Nanobody variants against a Bacillota DUF2500 family protein

The target is a DUF2500 family protein from Bacillota, possibly a single domain of it: MKKEEAIIRVEATLVNKQTANYNAVEGLEDPMEMYELDFEANGKIVSFEVSIFEYQVVEVGMKGLLVYKGVDLISFGNWIKDFKMK

The starting nanobody, numbered sequentially along its chain, is: QWQLVESGGGLVQAGGSLRLSCTASGFTSPIDIMAWYRQTAGNEREWVAFITSSGSTLYAKSVKGRFTISRDNAKNTVYLQMNSLKPEDTAVYYCATYLKPEGRVNDPHWGQGTPVTVSS

The predicted pose of the binder on its target:
């Protein structure tokens, strides 16, 4: 059971940032924006949907320790130190 | 089925230049990121350069300023222009493609590799 909550720590590089738009509620004039960060680690790309706050504090090319648990980004280098402190 | 065909490798003297090409075909989903990796004997593959479908690029520190990645979306082809080559650049160079992510982890599709040897 303890294995099911493993925290992953890996050195990674932010290789792409992107936004996606979609209508989340019928009748909205502007689509909702979703923010995605794509990290390269060991030949693989690991992706997370984040808030605008995380999205705005990182730039493509930044390299650091990526820490996550399941689908939750916990931290990335010294730029994203937050929450998701689980 | 899908195919990645690399070309342009070979033997070159230090200070010289080579241009690698990789053409993708047979993919049924859009290719999001194209990349070049390289590998020396006894070591893991390391990334060299990335290019997105919109043309944004990223380089490893060891090659920045000497290598240029570019992409022709109409031909699904990625290029690596390698200038000011050093013996340390000797490696097998692999083309990699990443389709649009379907989950958290996106594994690349690898080419067969093209050897580059830089002699002093």
């Amino acid at each position: 059971m303890k294995k099911e909550e493993a925290i992953i720590r890996v050195e990674a590089t932010l290789v792409n940032k992107q936004t996606a738009n979609y209508n989340a509620v019928e009748g909205l004039e502007d689509p909702m924006e979703m923010y995605e960060l794509d990290f390269e680690a060991n030949g693989k790309i690991v992706s997370f949907e984040v808030s605008i706050f995380e999205y705005q504090v990182v730039e493509v090319g930044m390299k650091g320790l990526l820490v996550y648990k399941g689908v939750d980004l916990i931290s990335f280098g010294n730029w994203i130190k937050d929450f998701k402190m689980k | 089925q899908w195919q990645l065909v690399e070309s342009g490798g070979g033997l070159v003297q230090a200070g010289g230049s080579l241009r690698l090409s990789c053409t993708a075909s047979g993919f049924t989903s859009p290719i999001d990121i194209m990349a070049w990796y390289r590998q020396t004997a006894g070591n893991e593959r390391e990334w060299v350069a990335f290019i997105t479908s919109s043309g944004s690029t990223l380089y490893a520190k060891s090659v920045k300023g000497r290598f240029t990645i570019s992409r022709d979306n109409a031909k699904n082809t990625v290029y690596l222009q390698m200038n000011s080559l050093k013996p340390e650049d000797t490696a097998v160079y692999y083309c990699a493609t990443y389709l649009k992510p379907e989950g958290r982890v996106n594994d690349p599709h690898w080419g067969q590799g093209t050897p580059v040897t830089v002699s002093s």

All structures and outcomes described here are computed predictions, plausible but unverified by measurement.

The first variant carries R104T in CDR3. The arginine lies against target V46, F48, G70 and V71, hydrogen bonds to the backbones of S47 and G70, and pairs its own main chain with that of S47. The R104T variant looks like a better binder than the start in the model, and becomes the incumbent. Threonine keeps the pairing and the F48 contact, while binder I33 and N106 gain contact with target I45, and binder Y98 with target K44. A compact side chain may let the loop settle closer to this strand.

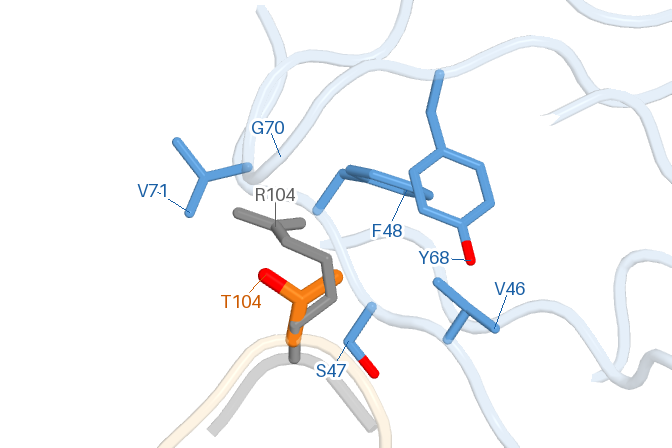
R104T beside target V46, S47, F48 and G70, with the old side chain in gray, the new one in orange and target residues in blue. Dashes in these pictures mark polar contacts in a single prediction; only those that persist from model to model count as bonds in the text.

The next variant combines F50N in CDR2 with Y98D in CDR3. F50 covers target V15 and E40, while Y98 lies along target G43, K44 and I45 and hydrogen bonds to the G43 backbone. The pair appears to compromise predicted binding severely. No reliable complex emerges, perhaps because two small polar residues cannot replace the surface that the rings bury.

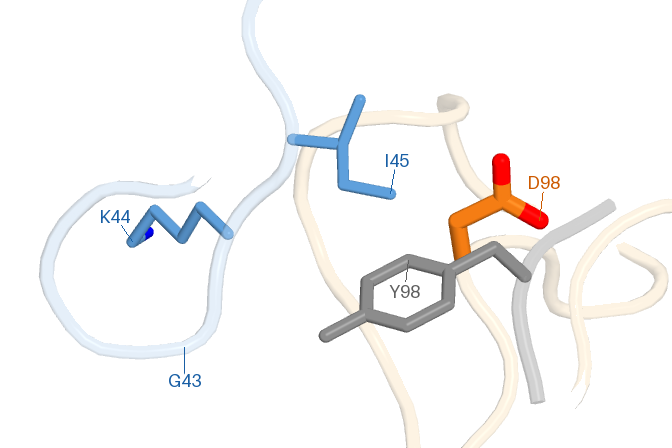
Y98D, overlaid on the earlier design's pose, with target G43, K44 and I45.

Y98W enlarges that same ring, and comes with N106T at a residue that touches target I45 and shares a backbone hydrogen bond with it. With both swaps in the binder, predicted affinity rises sharply, and this becomes the incumbent. W98 retains only the I45 contact, and T106 keeps the backbone bond. Binder P101 now meets target S47, while binder I33 loses its hold on I45. Threonine's preference for extended backbones may help the strand pairing, but neither swap is tested alone.

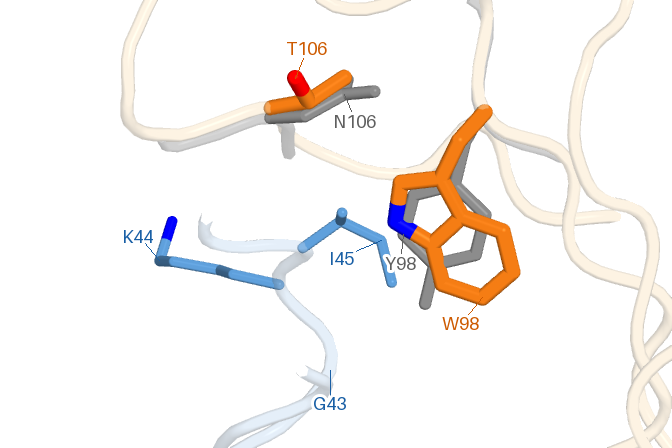
Y98W and N106T with target G43, K44 and I45.

T106V and P108N alter the residue bonded to the backbone of target I45 and the proline resting on target G43. This variant looks like a much worse binder than the incumbent, with no dependable placement in the model. Valine has nearly threonine's shape, so the missing hydroxyl, the loss of proline's rigidity or both could be responsible.

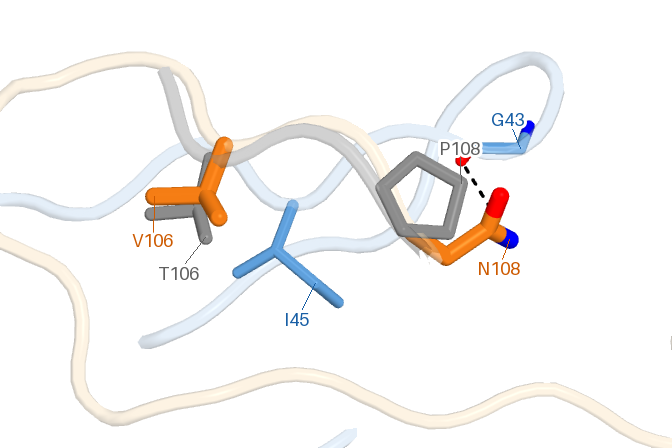
T106V and P108N near target G43 and I45.

L58H in CDR2 is paired with T106M. L58 sits against target V15, V60 and G61, and T106 pairs with target I45. In the prediction, these swaps appear to weaken binding greatly, leaving the bound arrangement uncertain. Histidine is probably a poor match for a valine-lined patch, though methionine may also disturb the strand pairing.

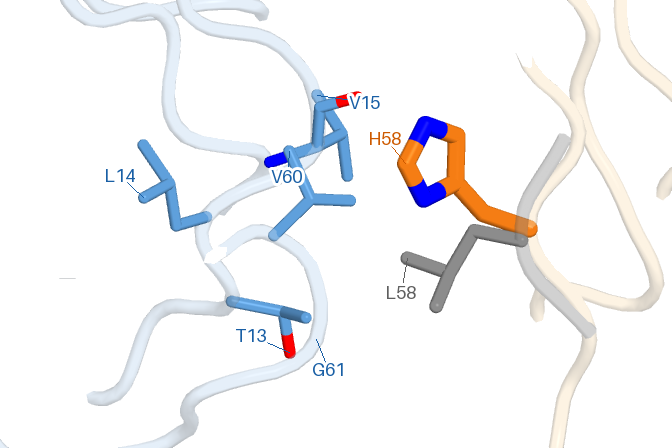
L58H, superimposed on the earlier design's pose, with target V15, V60 and G61.

D32S removes a CDR1 negative charge close to target D38, while P108T replaces the proline at target G43. When both go into the binder, expected affinity falls steeply. The model cannot place this variant with confidence. Easing charge repulsion would ordinarily help, so either the proline matters more or D32 has a role that its contacts do not reveal.

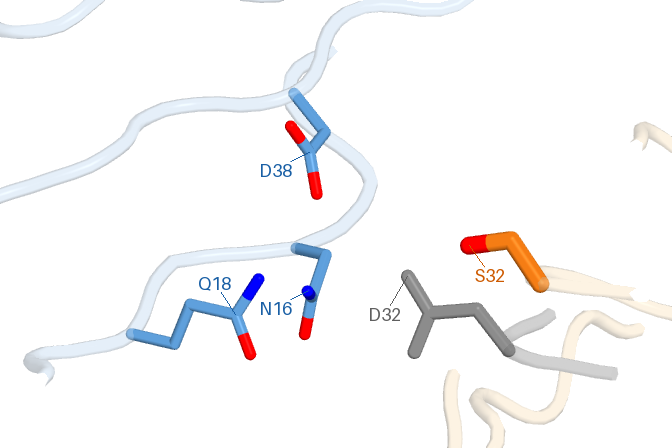
D32S with target N16, Q18 and D38.

I33P changes a CDR1 residue that only grazes target V15, N16 and D38. The I33P variant is predicted to be a far worse binder than the incumbent. It has no well-defined position on the target. Such light contacts hardly explain the loss, and the isoleucine may instead support the shape of the binder's own loops.

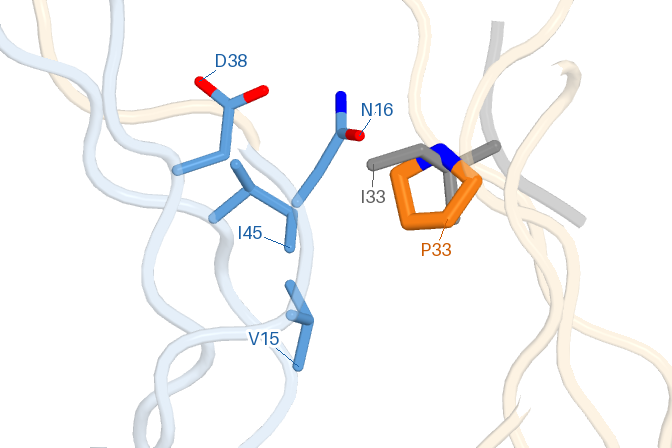
I33P among target V15, N16, D38 and I45.

T104K puts a long, positive side chain where threonine pairs with target S47 and touches F48. According to the model, it appears to compromise binding badly, and no trustworthy complex forms. This fits a preference for a compact residue. The starting arginine is also long and positive, but may compensate through hydrogen bonds to the target backbone that lysine cannot match.

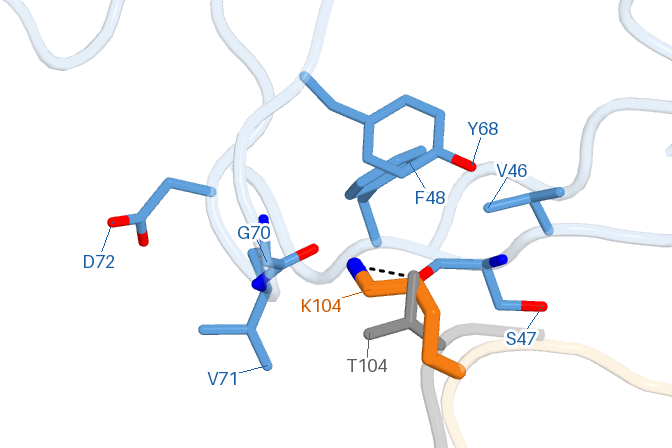
T104K with target S47, F48, Y68, G70 and D72.

I33V trims one carbon from the isoleucine that brushes target V15, N16 and D38. With valine there, computed affinity drops a long way, and the binding geometry is unresolved. The contacts do not account for so large an effect from so conservative a swap.

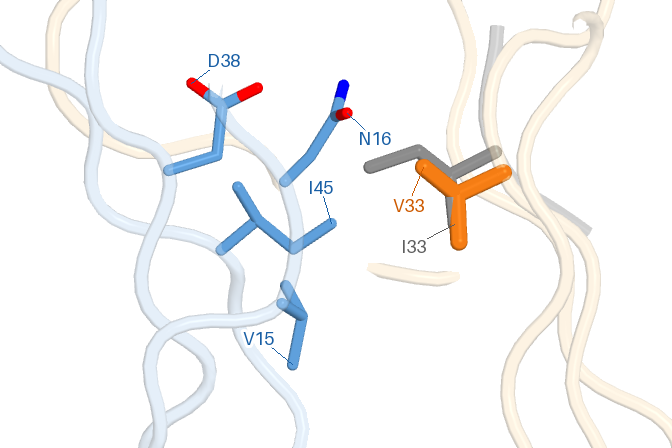
I33V beside target V15, N16, D38 and I45.

W98F and T106W change two residues that meet target I45, the first through its ring and the second through its backbone. The modelled variant looks like a worse binder than the incumbent. F98 touches target K44 and I45, while W106 keeps the backbone bond, leans on I45 and hydrogen bonds to S47. Binder W47 reaches target E40 and binder K100 forms a salt bridge with target E36, but binder P101 leaves S47. The added contacts bring no net benefit, possibly because the bulky W106 shifts the loop.

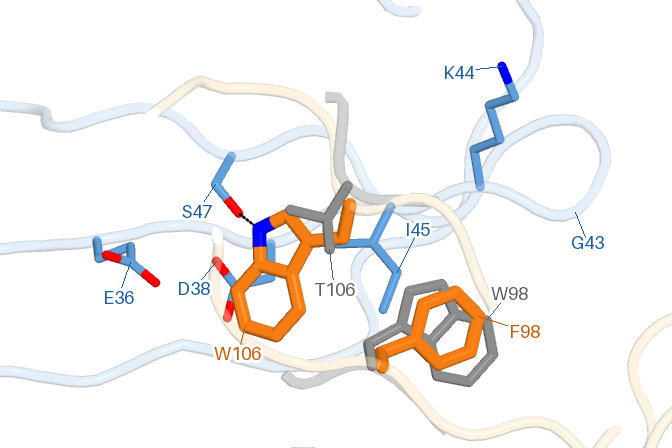
W98F and T106W with target E36, K44, I45 and S47.

F50T removes the ring over target V15 and E40, and G103H adds a side chain to a CDR3 glycine that skims target S47. Together they appear to damage predicted binding heavily. No credible docking results. Threonine may cover V15 too poorly, or the loop may need glycine's backbone freedom.

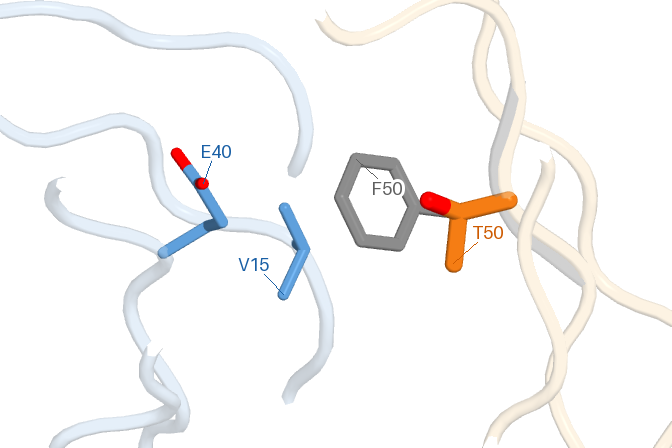
F50T, laid over the earlier design's pose, with target V15 and E40.

P101S and P108L replace the CDR3 prolines that touch target S47 and G43, respectively. With these in place, modelled affinity falls sharply. S101 makes no lasting contact, whereas L108 reaches target G43 and I45. Binder W98 gains target D38 and binder K100 forms a salt bridge with target E36, while binder T52 loses target N16. The rearrangement suggests that one or both prolines hold the loop in a favorable shape.

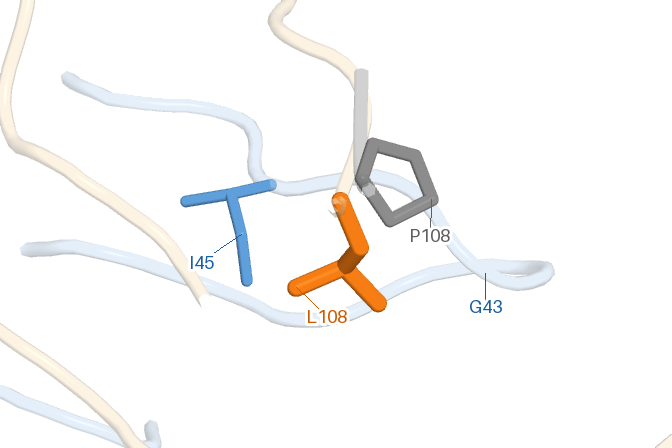
P108L against target G43 and I45.

T106L changes only the residue paired with the backbone of target I45. In the model, this variant looks like a much poorer binder than the incumbent and finds no convincing fit. The side chain thus seems to matter even though the contact runs through the main chain. A small polar group may suit the local conformation better than leucine does.

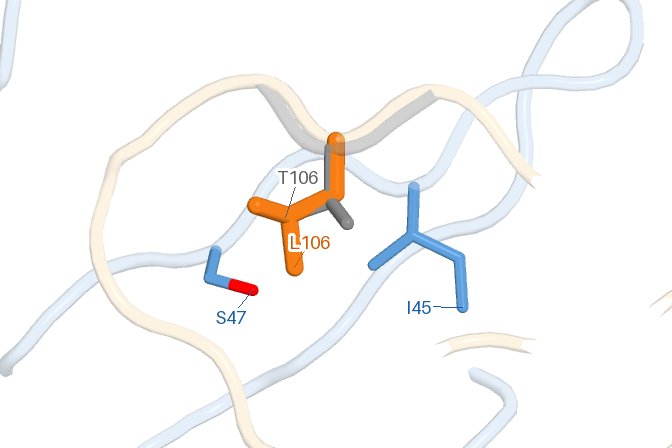
T106L with target I45 and S47.

T104I and P108Q replace the threonine at target S47 and F48 and the proline at target G43. The calculation suggests that they compromise binding severely, and it yields no reliable complex. Isoleucine keeps threonine's branching but adds bulk and lacks the hydroxyl. That could matter, although losing the proline might be enough by itself.

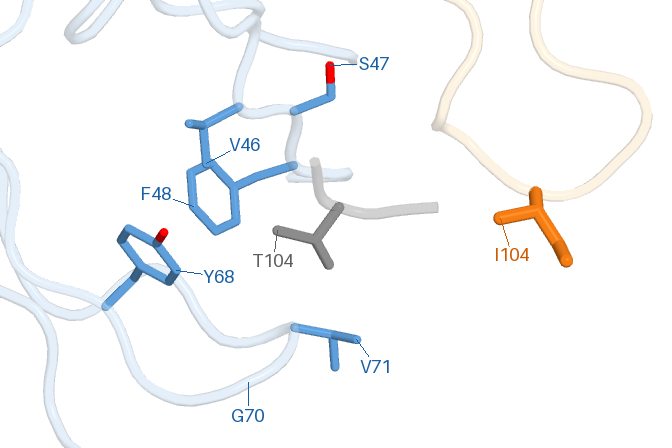
T104I, overlaid on the earlier design's pose, with target S47, F48, Y68 and G70.

K100L changes a CDR3 lysine with no regular partner on the target, and P108S changes the proline beside target G43. When the binder takes both, predicted affinity falls far below the incumbent's, and its placement becomes uncertain. The proline is the shared suspect with earlier variants, but an exposed leucine could carry its own cost.

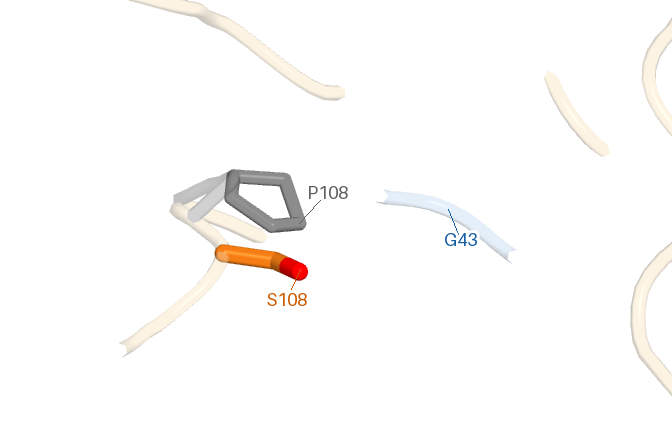
P108S, superimposed on the earlier design's pose, with target G43.

F50I replaces the ring over target V15 and E40, while W98Y returns the residue on target I45 to tyrosine. This variant is expected to be a better binder than the incumbent, and takes its place. I50 touches only V15, and binder W47 picks up E40. Y98 again lies along target G43, K44 and I45 and hydrogen bonds to the G43 backbone. The gain could come from that restored bond, from a neater aliphatic fit against V15, or from both.

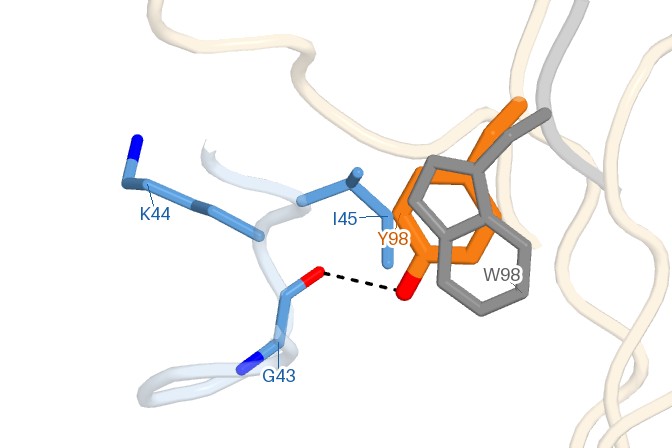
W98Y with target G43, K44 and I45.

I33G removes a side chain that, in the new incumbent, rests against target I45. As modelled, the swap appears to undermine binding greatly, with no settled orientation on the target. Together with the proline and valine results, this suggests that the full isoleucine shape is needed, perhaps as much within the binder as at the interface.

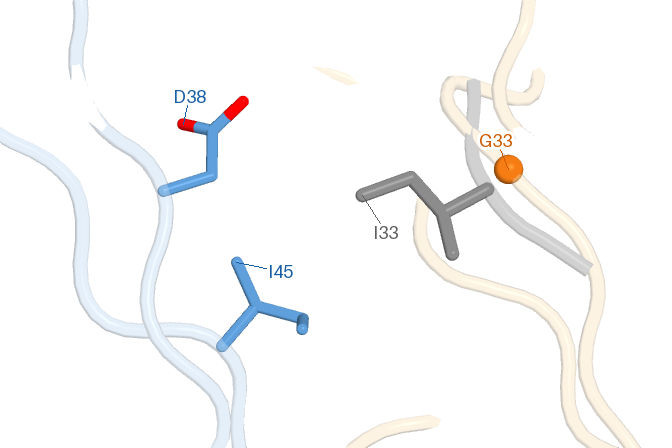
I33G, laid over the earlier design's pose, with target D38 and I45.

D32L removes the charge near target D38, and I50F restores a ring at the position touching target V15. With both in the binder, computed affinity drops steeply. L32 makes only glancing contact with target N16, Q18 and D38. F50 covers V15 and E40 again, but binder Y37 and W47 stop nestling against E40, and W47 also loses target T13. The ring may crowd these framework residues, though earlier incumbents tolerate it and D32L may share the blame.

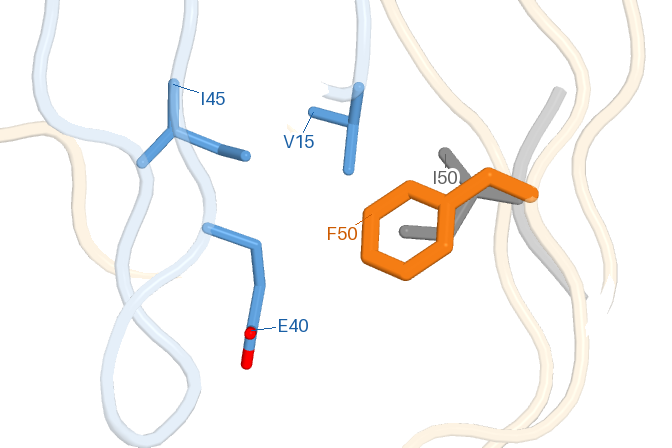
I50F with target V15, E40 and I45.

P101F puts an aromatic side chain in place of the proline touching target S47. The P101F variant looks like a worse binder than the incumbent in the prediction. F101 finds no stable contact, and binder T104 loses its contact with target Y68. Proline probably helps position this stretch of CDR3.

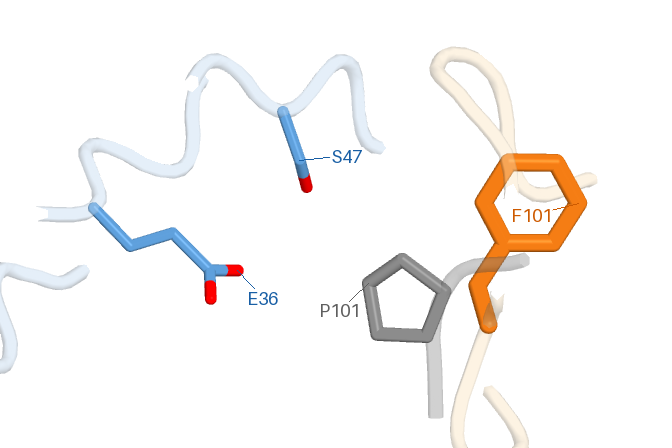
P101F near target E36 and S47.

The best design overall carries F50I, R104T and N106T, and is predicted to bind far better than the start, with a confidently modelled interface: QWQLVESGGGLVQAGGSLRLSCTASGFTSPIDIMAWYRQTAGNEREWVAIITSSGSTLYAKSVKGRFTISRDNAKNTVYLQMNSLKPEDTAVYYCATYLKPEGTVTDPHWGQGTPVTVSS

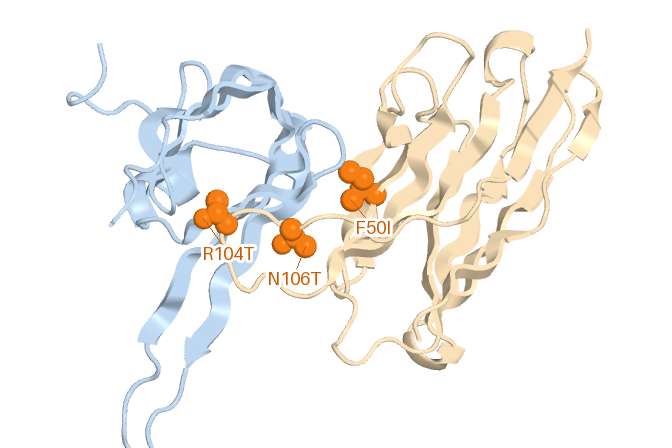
The whole final complex, with the target in pale blue, the binder in pale orange and the side chains that differ from the start as orange spheres.

The predictions favor a binder whose CDR3 pairs with the target's K44 to F48 strand, with backbone hydrogen bonds from binder 104 to target S47 and from binder 106 to target I45. Threonine is the preferred residue at both. At 104, where its benefit is seen in isolation, it also meets target F48 and Y68 and hydrogen bonds to the G70 backbone. Position 98 favors an aromatic ring over target I45, with tyrosine adding a bond to G43. Binder V105 and P108 lie against target K44, and binder D107 supplies its salt bridge.

Beside this strand, the predictions favor aliphatic side chains, binder I50 and L58, over target V15, with L58 extending to V60 and G61. Framework Y37, W47 and W110 between them cover target T13, E40 and G43, though no variant tests them. Binder I33 is best left intact, since even valine is costly.

The single swaps also argue against lysine at 104, leucine at 106 and phenylalanine at 101. Keeping binder D32, L58, G103 and P108 and avoiding small polar residues at 50 and 98 is prudent, although that evidence comes only from paired swaps. Extra contacts do not reliably raise predicted affinity, and preserving the shape of CDR3 along the target strand appears to matter more.